Engineer: The site on this bacterial DUF2383 domain-containing protein is helical and rich in methionine, with charged residues nearby. How does a binder grip side chains so greasy and flexible? I have a 64-residue minibinder to start from.

Target sequence: MTNDHTINLLRECSAGAKMAARSIDEVMGKVKDESLAKTLAASRENHEKLGDETRKELEARGSKTAEPALMAKGMSWMKTNMTLAVGADDAAIADLITDGCTMGIKSLSRYVNKNPEAEHKAKSLANSLVGLEEKLAHDLRAYL

Starting binder: SSDDEEKEALRRELDRLRRIINSLFSYGFEKFIEGKPGDEELAQRIFNRIVELFKEFIEVVKKL

Structure prediction before any mutation:
């Protein structure tokens, strides 16, 4: 049986995964270091896979995925353009993406805590997404 | 030269705007993400303020 906690958590995972992949896409064309580009591309692919899995879980429960809110997308776009307007380098890109990882970890962790009755699968997906954000932030340290 | 001084003043203004905008991002983005009662109106006001400051930022960038 699907409850509100399960749907809330899956929808936050969907929105988070989509925003992360979008953020990487916005900066990928400006990345110079080949190793950094590979790190970001691998993380982007993993975010897409997790997003697809959350979509399938929502569909199985008769629900729809969530898109990142328009305001959040607009704020992300403005921060990206402001950060890169005066000269993009790999350190600025790593800094920008790391900030996104930190915000994602906080948001997902709060959703897990606020939705304690969510099904195990939904909690597992949310924790996987948190782990993906933690790994990306860790991998980006060398480029700061 | 006076041109170098003008560009330095513009860079200082960009840095000032960046600091203000980043502070508003940190505060407003957390409130927006949390979605508490009353936070939606505050988040919208912060977003509108950021948009206005971003327009100023872009105008300064155009002068460089």
């Amino acid at each position: 049986m699907t409850n509100d906690h399960t749907i809330n958590l899956l929808r936050e995972c969907s929105a988070g995964a989509k925003m992360a992949a979008r953020s990487i896409d916005e900066v990928m064309g400006k990345v110079k270091d080949e190793s950094l580009a590979k790190t970001l591309a691998a993380s982007r692919e993993n975010h897409e896979k997790l997003g697809d899995e959350t979509r399938k879980e929502l569909e199985a429960r008769g629900s729809k995925t969530a898109e990142p809110a328009l305001m959040a997308k607009g704020m992300s776009w403005m921060k990206t353009n402001m950060t890169l307007a005066v000269g993009a380098d790999d350190a600025a890109i790593a800094d920008l993406i790391t900030d996104g990882c930190t915000m994602g970890i906080k948001s997902l962790s709060r959703y897990v805590n606020k939705n304690p009755e969510a099904e195990h699968k939904a909690k597992s997906l949310a924790n996987s997404l948190v782990g993906l954000e933690e790994k990306l932030a860790h991998d980006l340290r060398a480029y700061l | 030269s006076s041109d170098d001084e003008e560009k330095e003043a513009l860079r200082r203004e960009l840095d000032r705007l960046r600091r203000i905008i980043n502070s508003l991002f940190s505060y407003g983005f957390e409130k927006f993400i949390e979605g508490k009662p009353g936070d939606e109106e505050l988040a919208q006001r912060i977003f509108n303020r950021i948009v206005e400051l971003f327009k100023e930022f872009i105008e300064v960038v155009k002068k460089l």

Analyst: Every structure and binding outcome here is computed, and none is measured. The starting model sets two binder helices against target Met71, Met75, Met78, Met82 and Met103.

Engineer: Binder Phe25, in helix 1, rests on target Met75 and Lys79. Does binding drop with Phe25Trp?

Analyst: No, predicted binding holds steady. Tryptophan keeps both contacts and reaches target Met103, while binder Glu30 gains a salt bridge to target Arg110. The larger ring seems to fit without benefit, so the start remains the current lead.

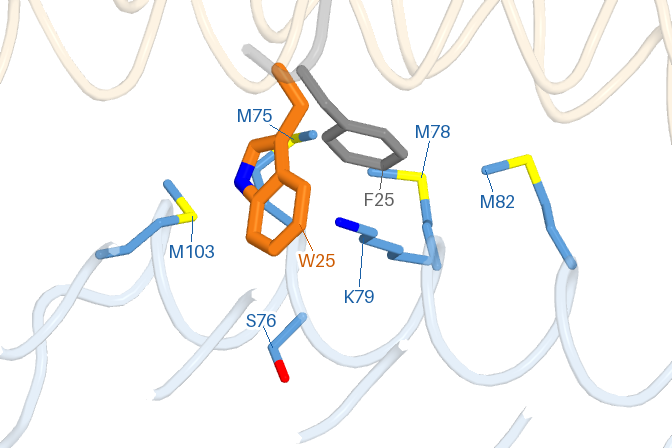
Phe25Trp near target Met75, Lys79 and Met103, with the old side chain gray, the new one orange and target residues blue. Dashes in these pictures mark polar contacts in a single prediction; the discussion ignores those that don't recur across predictions.

Engineer: Binder Phe57, in helix 2, touches target Met82. How does Phe57Met stack up against the current lead?

Analyst: Behind it in predicted binding, with no reliable placement on the target. A flexible chain may support that methionine less well than a rigid ring.

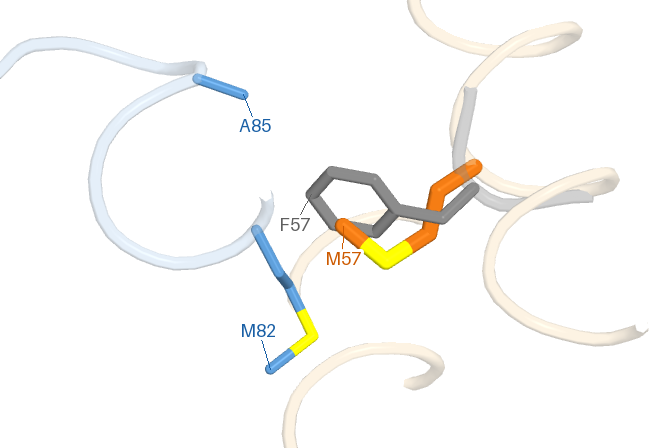
Phe57Met laid onto the earlier design's pose, beside target Met82 and Ala85.

Engineer: Binder Phe47, also in helix 2, lies against target Met71, Met75 and Met78. Is Phe47Ile a gain or a loss?

Analyst: A predicted loss, and the docking is uncertain. Isoleucine is hydrophobic too, but probably too short to span these methionines.

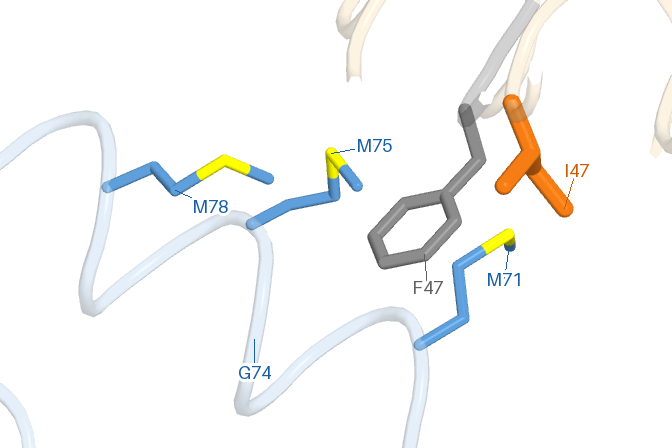
Phe47Ile with target Met71, Gly74, Met75 and Met78.

Engineer: Binder Glu30, in helix 1, forms a salt bridge with target Lys106. Does Glu30Lys retain, exceed or fall short of the current lead's binding?

Analyst: It is expected to retain it, although the lysine finds no stable partner. The bridge may be worth little because water competes for both charges. Glu30 stays.

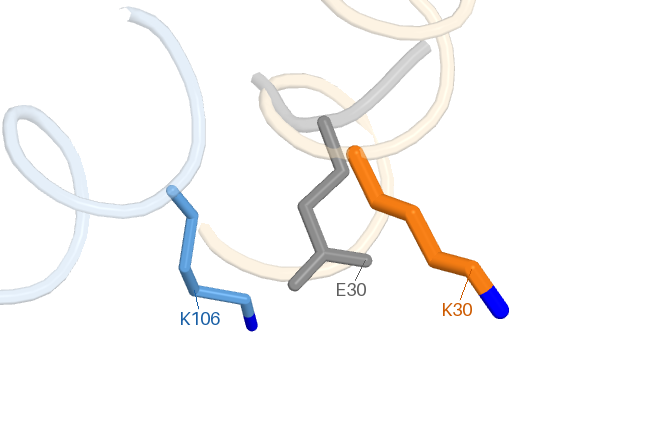
Glu30Lys beside target Lys106.

Engineer: Binder Ile21, in helix 1, leans on target Met82. Does Ile21Leu weaken binding?

Analyst: No, predicted binding climbs sharply, and this design becomes the current lead. Leucine still meets Met82, while binder Phe29, Ile33 and Phe47 gain contacts with target Ser76, Met103 and Gly74, respectively. Leucine branches farther from the backbone and favors helices, which may seat the whole face better.

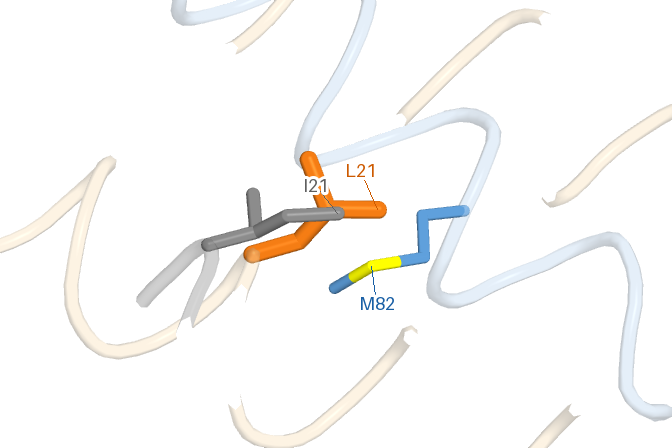
Ile21Leu beside target Met82.

Engineer: Binder Phe47 now covers target Met71, Gly74, Met75 and Met78. How does Phe47Tyr compare?

Analyst: Roughly level in the predictions, so it is not adopted. Tyrosine touches the same residues, suggesting that the ring does the work and the hydroxyl is tolerated.

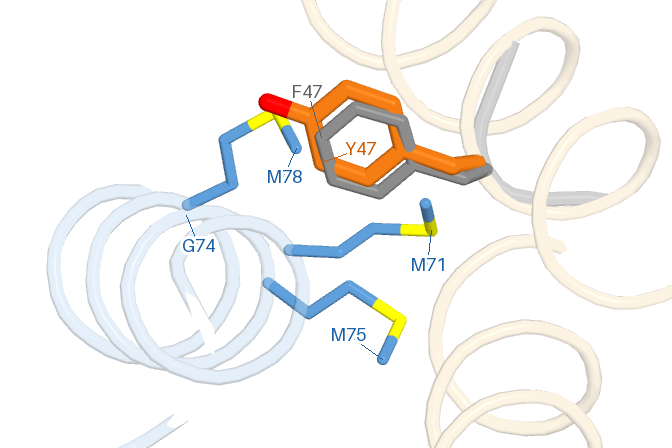
Phe47Tyr with target Met71, Gly74, Met75 and Met78.

Engineer: Binder Phe54, in helix 2, sits among target Trp77, Met78, Asn81 and Met82. Does Phe54Asp help or hurt?

Analyst: It hurts predicted binding badly, leaving no trustworthy pose. The likely cost is losing a broad ring and putting a charge against a mostly nonpolar surface.

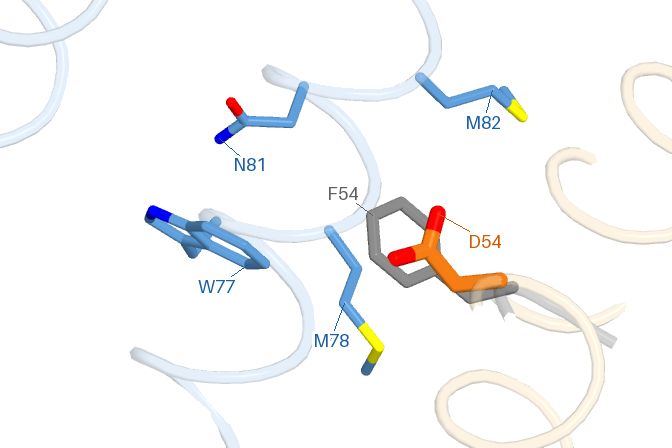
Phe54Asp laid onto the earlier design's pose, with target Trp77, Met78, Asn81 and Met82.

Engineer: Binder Leu21 contacts target Met82. Does Leu21Val match, beat or fall short of the current lead?

Analyst: It falls far short in computed binding. Valine still touches Met82, but binder Phe25 trades target Met78 and Met82 for Ser76 and Met103, and binder Phe29 loses target Met75. Binder Arg18 gains a hydrogen bond to the target's Met82 backbone, apparently without compensating. Like isoleucine, valine branches next to the backbone, which may unsettle the neighboring packing.

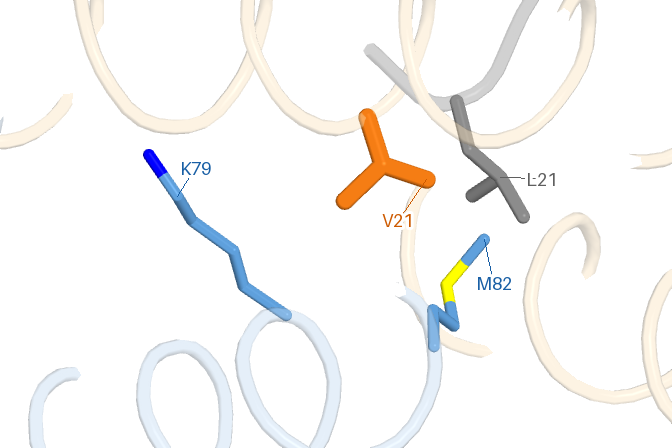
Leu21Val with target Lys79 and Met82.

Engineer: Binder Ile33, in helix 1, meets target Met103, Ser107 and Arg110. Does binding drop with Ile33Lys?

Analyst: Yes, the predicted drop is steep. Lysine exchanges those contacts for a salt bridge with target Glu12, and binder Leu14 loses target Val86. An ion pair seems a poor replacement for nonpolar packing here.

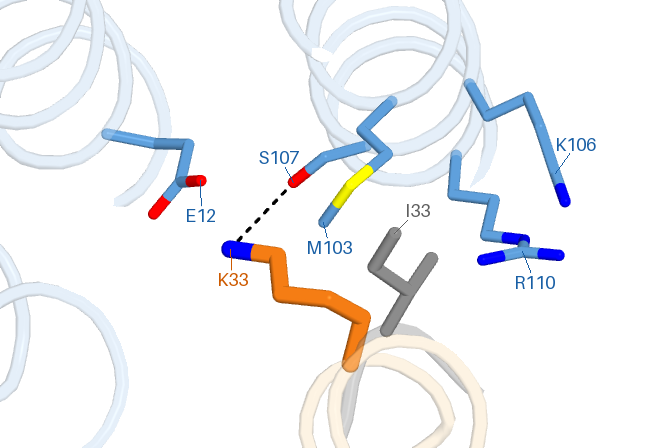
Ile33Lys with target Glu12, Met103, Ser107 and Arg110.

Engineer: Binder Asn22, in helix 1, grazes target Lys79 and Met82, while binder Ile50, in helix 2, rests on target Met75 and Met78. Where does Asn22Tyr+Ile50Lys rank?

Analyst: Far behind the current lead in predicted binding, with no dependable docking. A charge among methionines could be responsible, as could crowding by tyrosine, and neither substitution is tested alone.

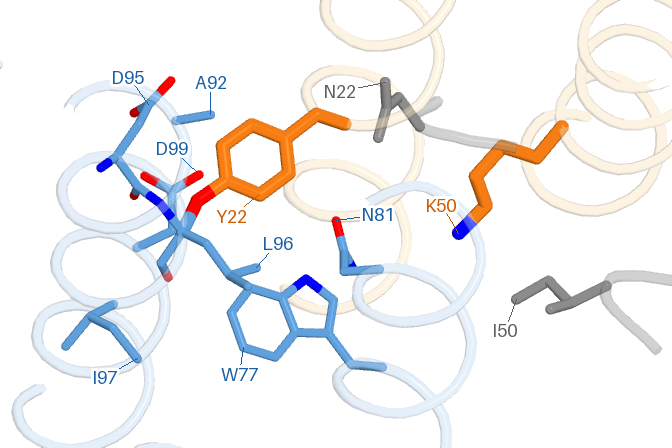
Asn22Tyr+Ile50Lys with target residues including Trp77, Asn81, Asp95 and Asp99.

Engineer: Binder Gln44, in helix 2, only brushes target Met71, and binder Phe57 now touches target Met82 and Val86. Is Gln44Asp+Phe57Met a gain or a loss?

Analyst: A large predicted loss, and the bound arrangement is unclear. Phe57Met was unfavorable alone in the starting design, so it probably contributes. Aspartate, a poor helix former, may add to the cost.

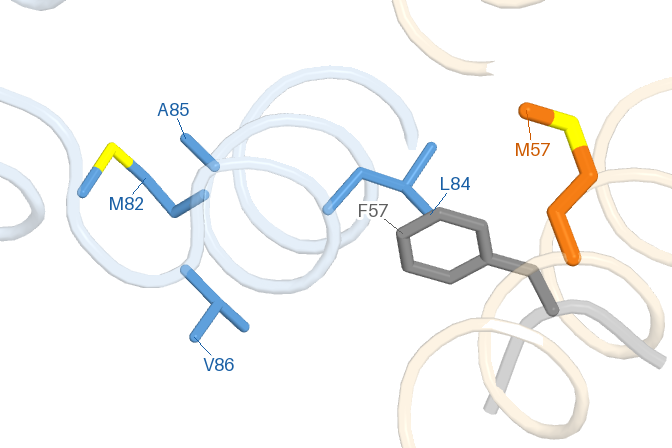
Phe57Met with target Met82, Leu84, Ala85 and Val86.

Engineer: Binder Phe32, in helix 1, lies on target Ala69 and Ala72. Does Phe32Leu retain, exceed or trail the current lead's binding?

Analyst: It is predicted to exceed it, and joins Ile21Leu in the current lead. Leucine contacts target Met71, Ala72 and Met75, and binder Phe29 also reaches Ala72. The smaller side chain may nest more easily against this helix.

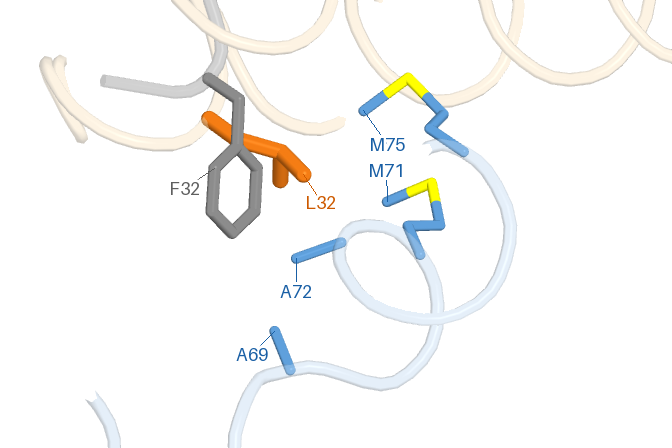
Phe32Leu with target Ala69, Met71, Ala72 and Met75.

Engineer: Binder Phe47 covers target Met71, Gly74, Met75 and Met78, and binder Phe54 covers target Trp77, Met78, Asn81 and Met82. Does binding fall with Phe47Ile+Phe54Ala?

Analyst: Yes, modelled binding falls a long way, and no convincing complex emerges. Removing both rings probably strips much of helix 2's packing surface, though their shares cannot be separated.

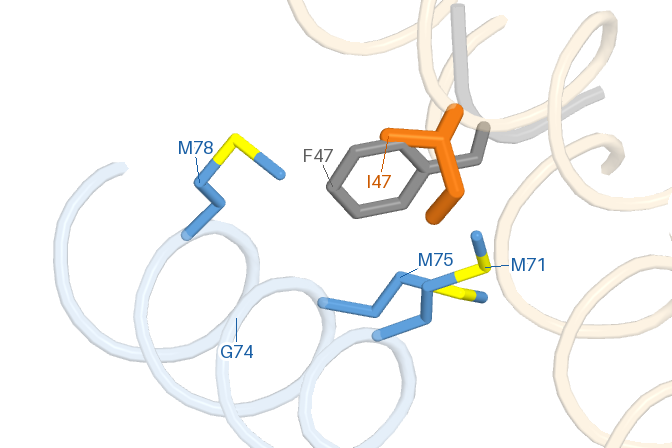
Phe47Ile with target Met71, Gly74, Met75 and Met78.

Engineer: Binder Phe25 now contacts target Met75, Met78, Lys79 and Met82, and binder Val51, in helix 2, touches that same Met78. How does Phe25Asp+Val51Trp stack up?

Analyst: Far behind in the predictions, with its placement unresolved. Aspartate may bury a charge, and tryptophan may overfill the space valine occupies. Either could be enough.

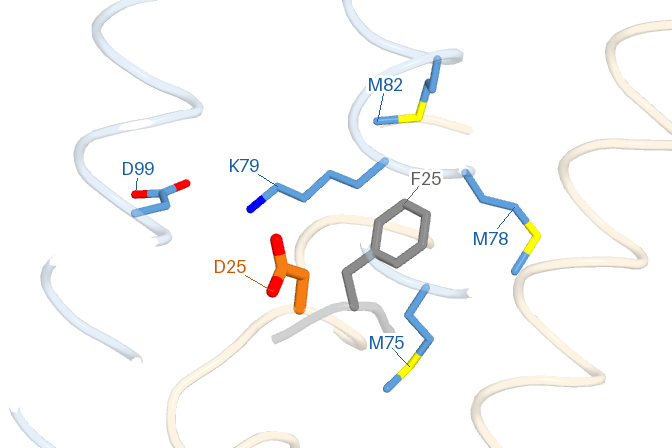
Phe25Asp laid onto the earlier design's pose, with target Met75, Met78, Lys79 and Met82.

Engineer: Binder Phe25 has those same partners, and binder Ile33 meets target Met103, Lys106, Ser107 and Arg110. Is Phe25Val+Ile33Pro a gain or a loss?

Analyst: A heavy predicted loss, without a reliable pose to inspect. Valine offers less surface than the ring, and proline may distort the helix, but the pair does not show which matters more.

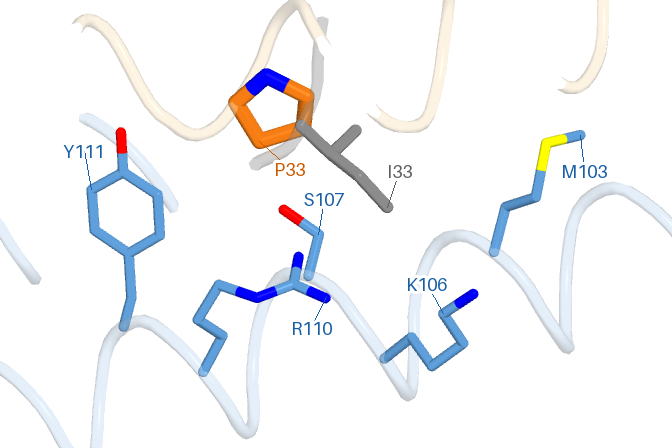
Ile33Pro with target Met103, Lys106, Ser107 and Arg110.

Engineer: Binder Ala43, in helix 2, scarcely reaches target Met71, while binder Phe47 spans target Met71, Gly74, Met75 and Met78. Does Ala43Met+Phe47Tyr match, exceed or fall short of the current lead?

Analyst: It exceeds it in predicted binding, and both substitutions carry forward. Tyrosine keeps the ring's contacts, and binder Met43 and Gln44 now press against target Met71. Meanwhile binder Phe29 loses target Ala72, and binder Leu32 loses target Met71 and Met75. Phe47Tyr alone was neutral in an earlier lead, so methionine's longer reach is the likelier cause, though a joint effect remains possible.

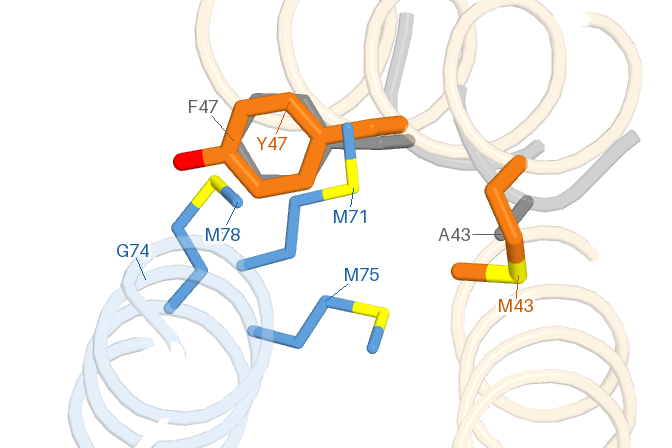
Ala43Met+Phe47Tyr with target Met71, Gly74, Met75 and Met78.

Engineer: With binder Gln44 now against target Met71, does binding drop with Gln44Glu?

Analyst: No, it is predicted to hold steady, and Gln44 stays. Glutamate only skims Met71, and binder Leu14 loses target Val86. The contacts do not explain why those losses cost so little.

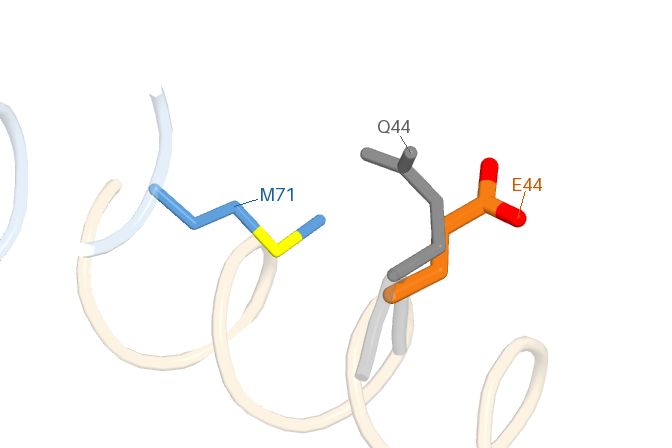
Gln44Glu beside target Met71.

Engineer: Which design ranks highest overall?

Analyst: The one carrying Ile21Leu+Phe32Leu+Ala43Met+Phe47Tyr, whose predicted binding is far better than the start's and whose interface is confidently modelled.

Its sequence is: SSDDEEKEALRRELDRLRRILNSLFSYGFEKLIEGKPGDEELMQRIYNRIVELFKEFIEVVKKL

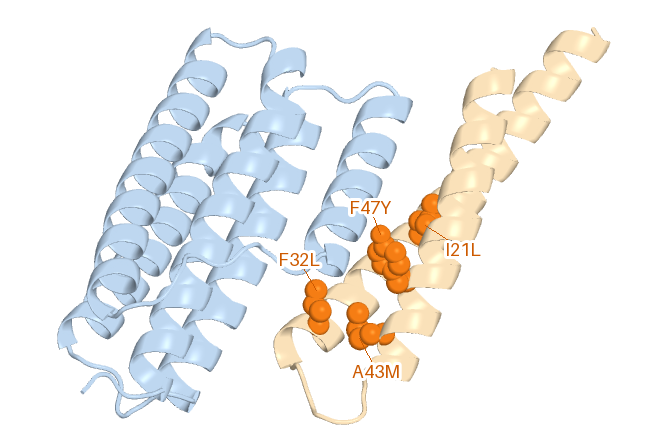
The whole final complex, with the target pale blue, the binder pale orange and side chains that differ from the start as orange spheres.

Engineer: What does this target want from a binder?

Analyst: The predictions favor a continuous nonpolar face shaped to its methionines. Binder rings at 25, 47, 54 and 57 cover the target from Met71 to Val86, with tryptophan tolerated at 25 and tyrosine at 47. Binder Ile50 and Val51 flank target Met78, while binder Phe29 and Ile33 extend the face to target Met103.

Shape appears to matter as much as hydrophobicity. On the binder, leucine is favored over isoleucine or valine at 21 and over phenylalanine at 32, and methionine at 43 is favored alongside Tyr47. Charge changes at binder 30 and, with glutamate, at 44 make little predicted difference.

The predictions argue against replacing the binder's central rings with nonaromatic side chains, or putting a charge at 33 or 54. Charges at 25 or 50, bulk at 22 or 51, aspartate at 44 and proline at 33 also look risky, though that evidence comes only from paired substitutions.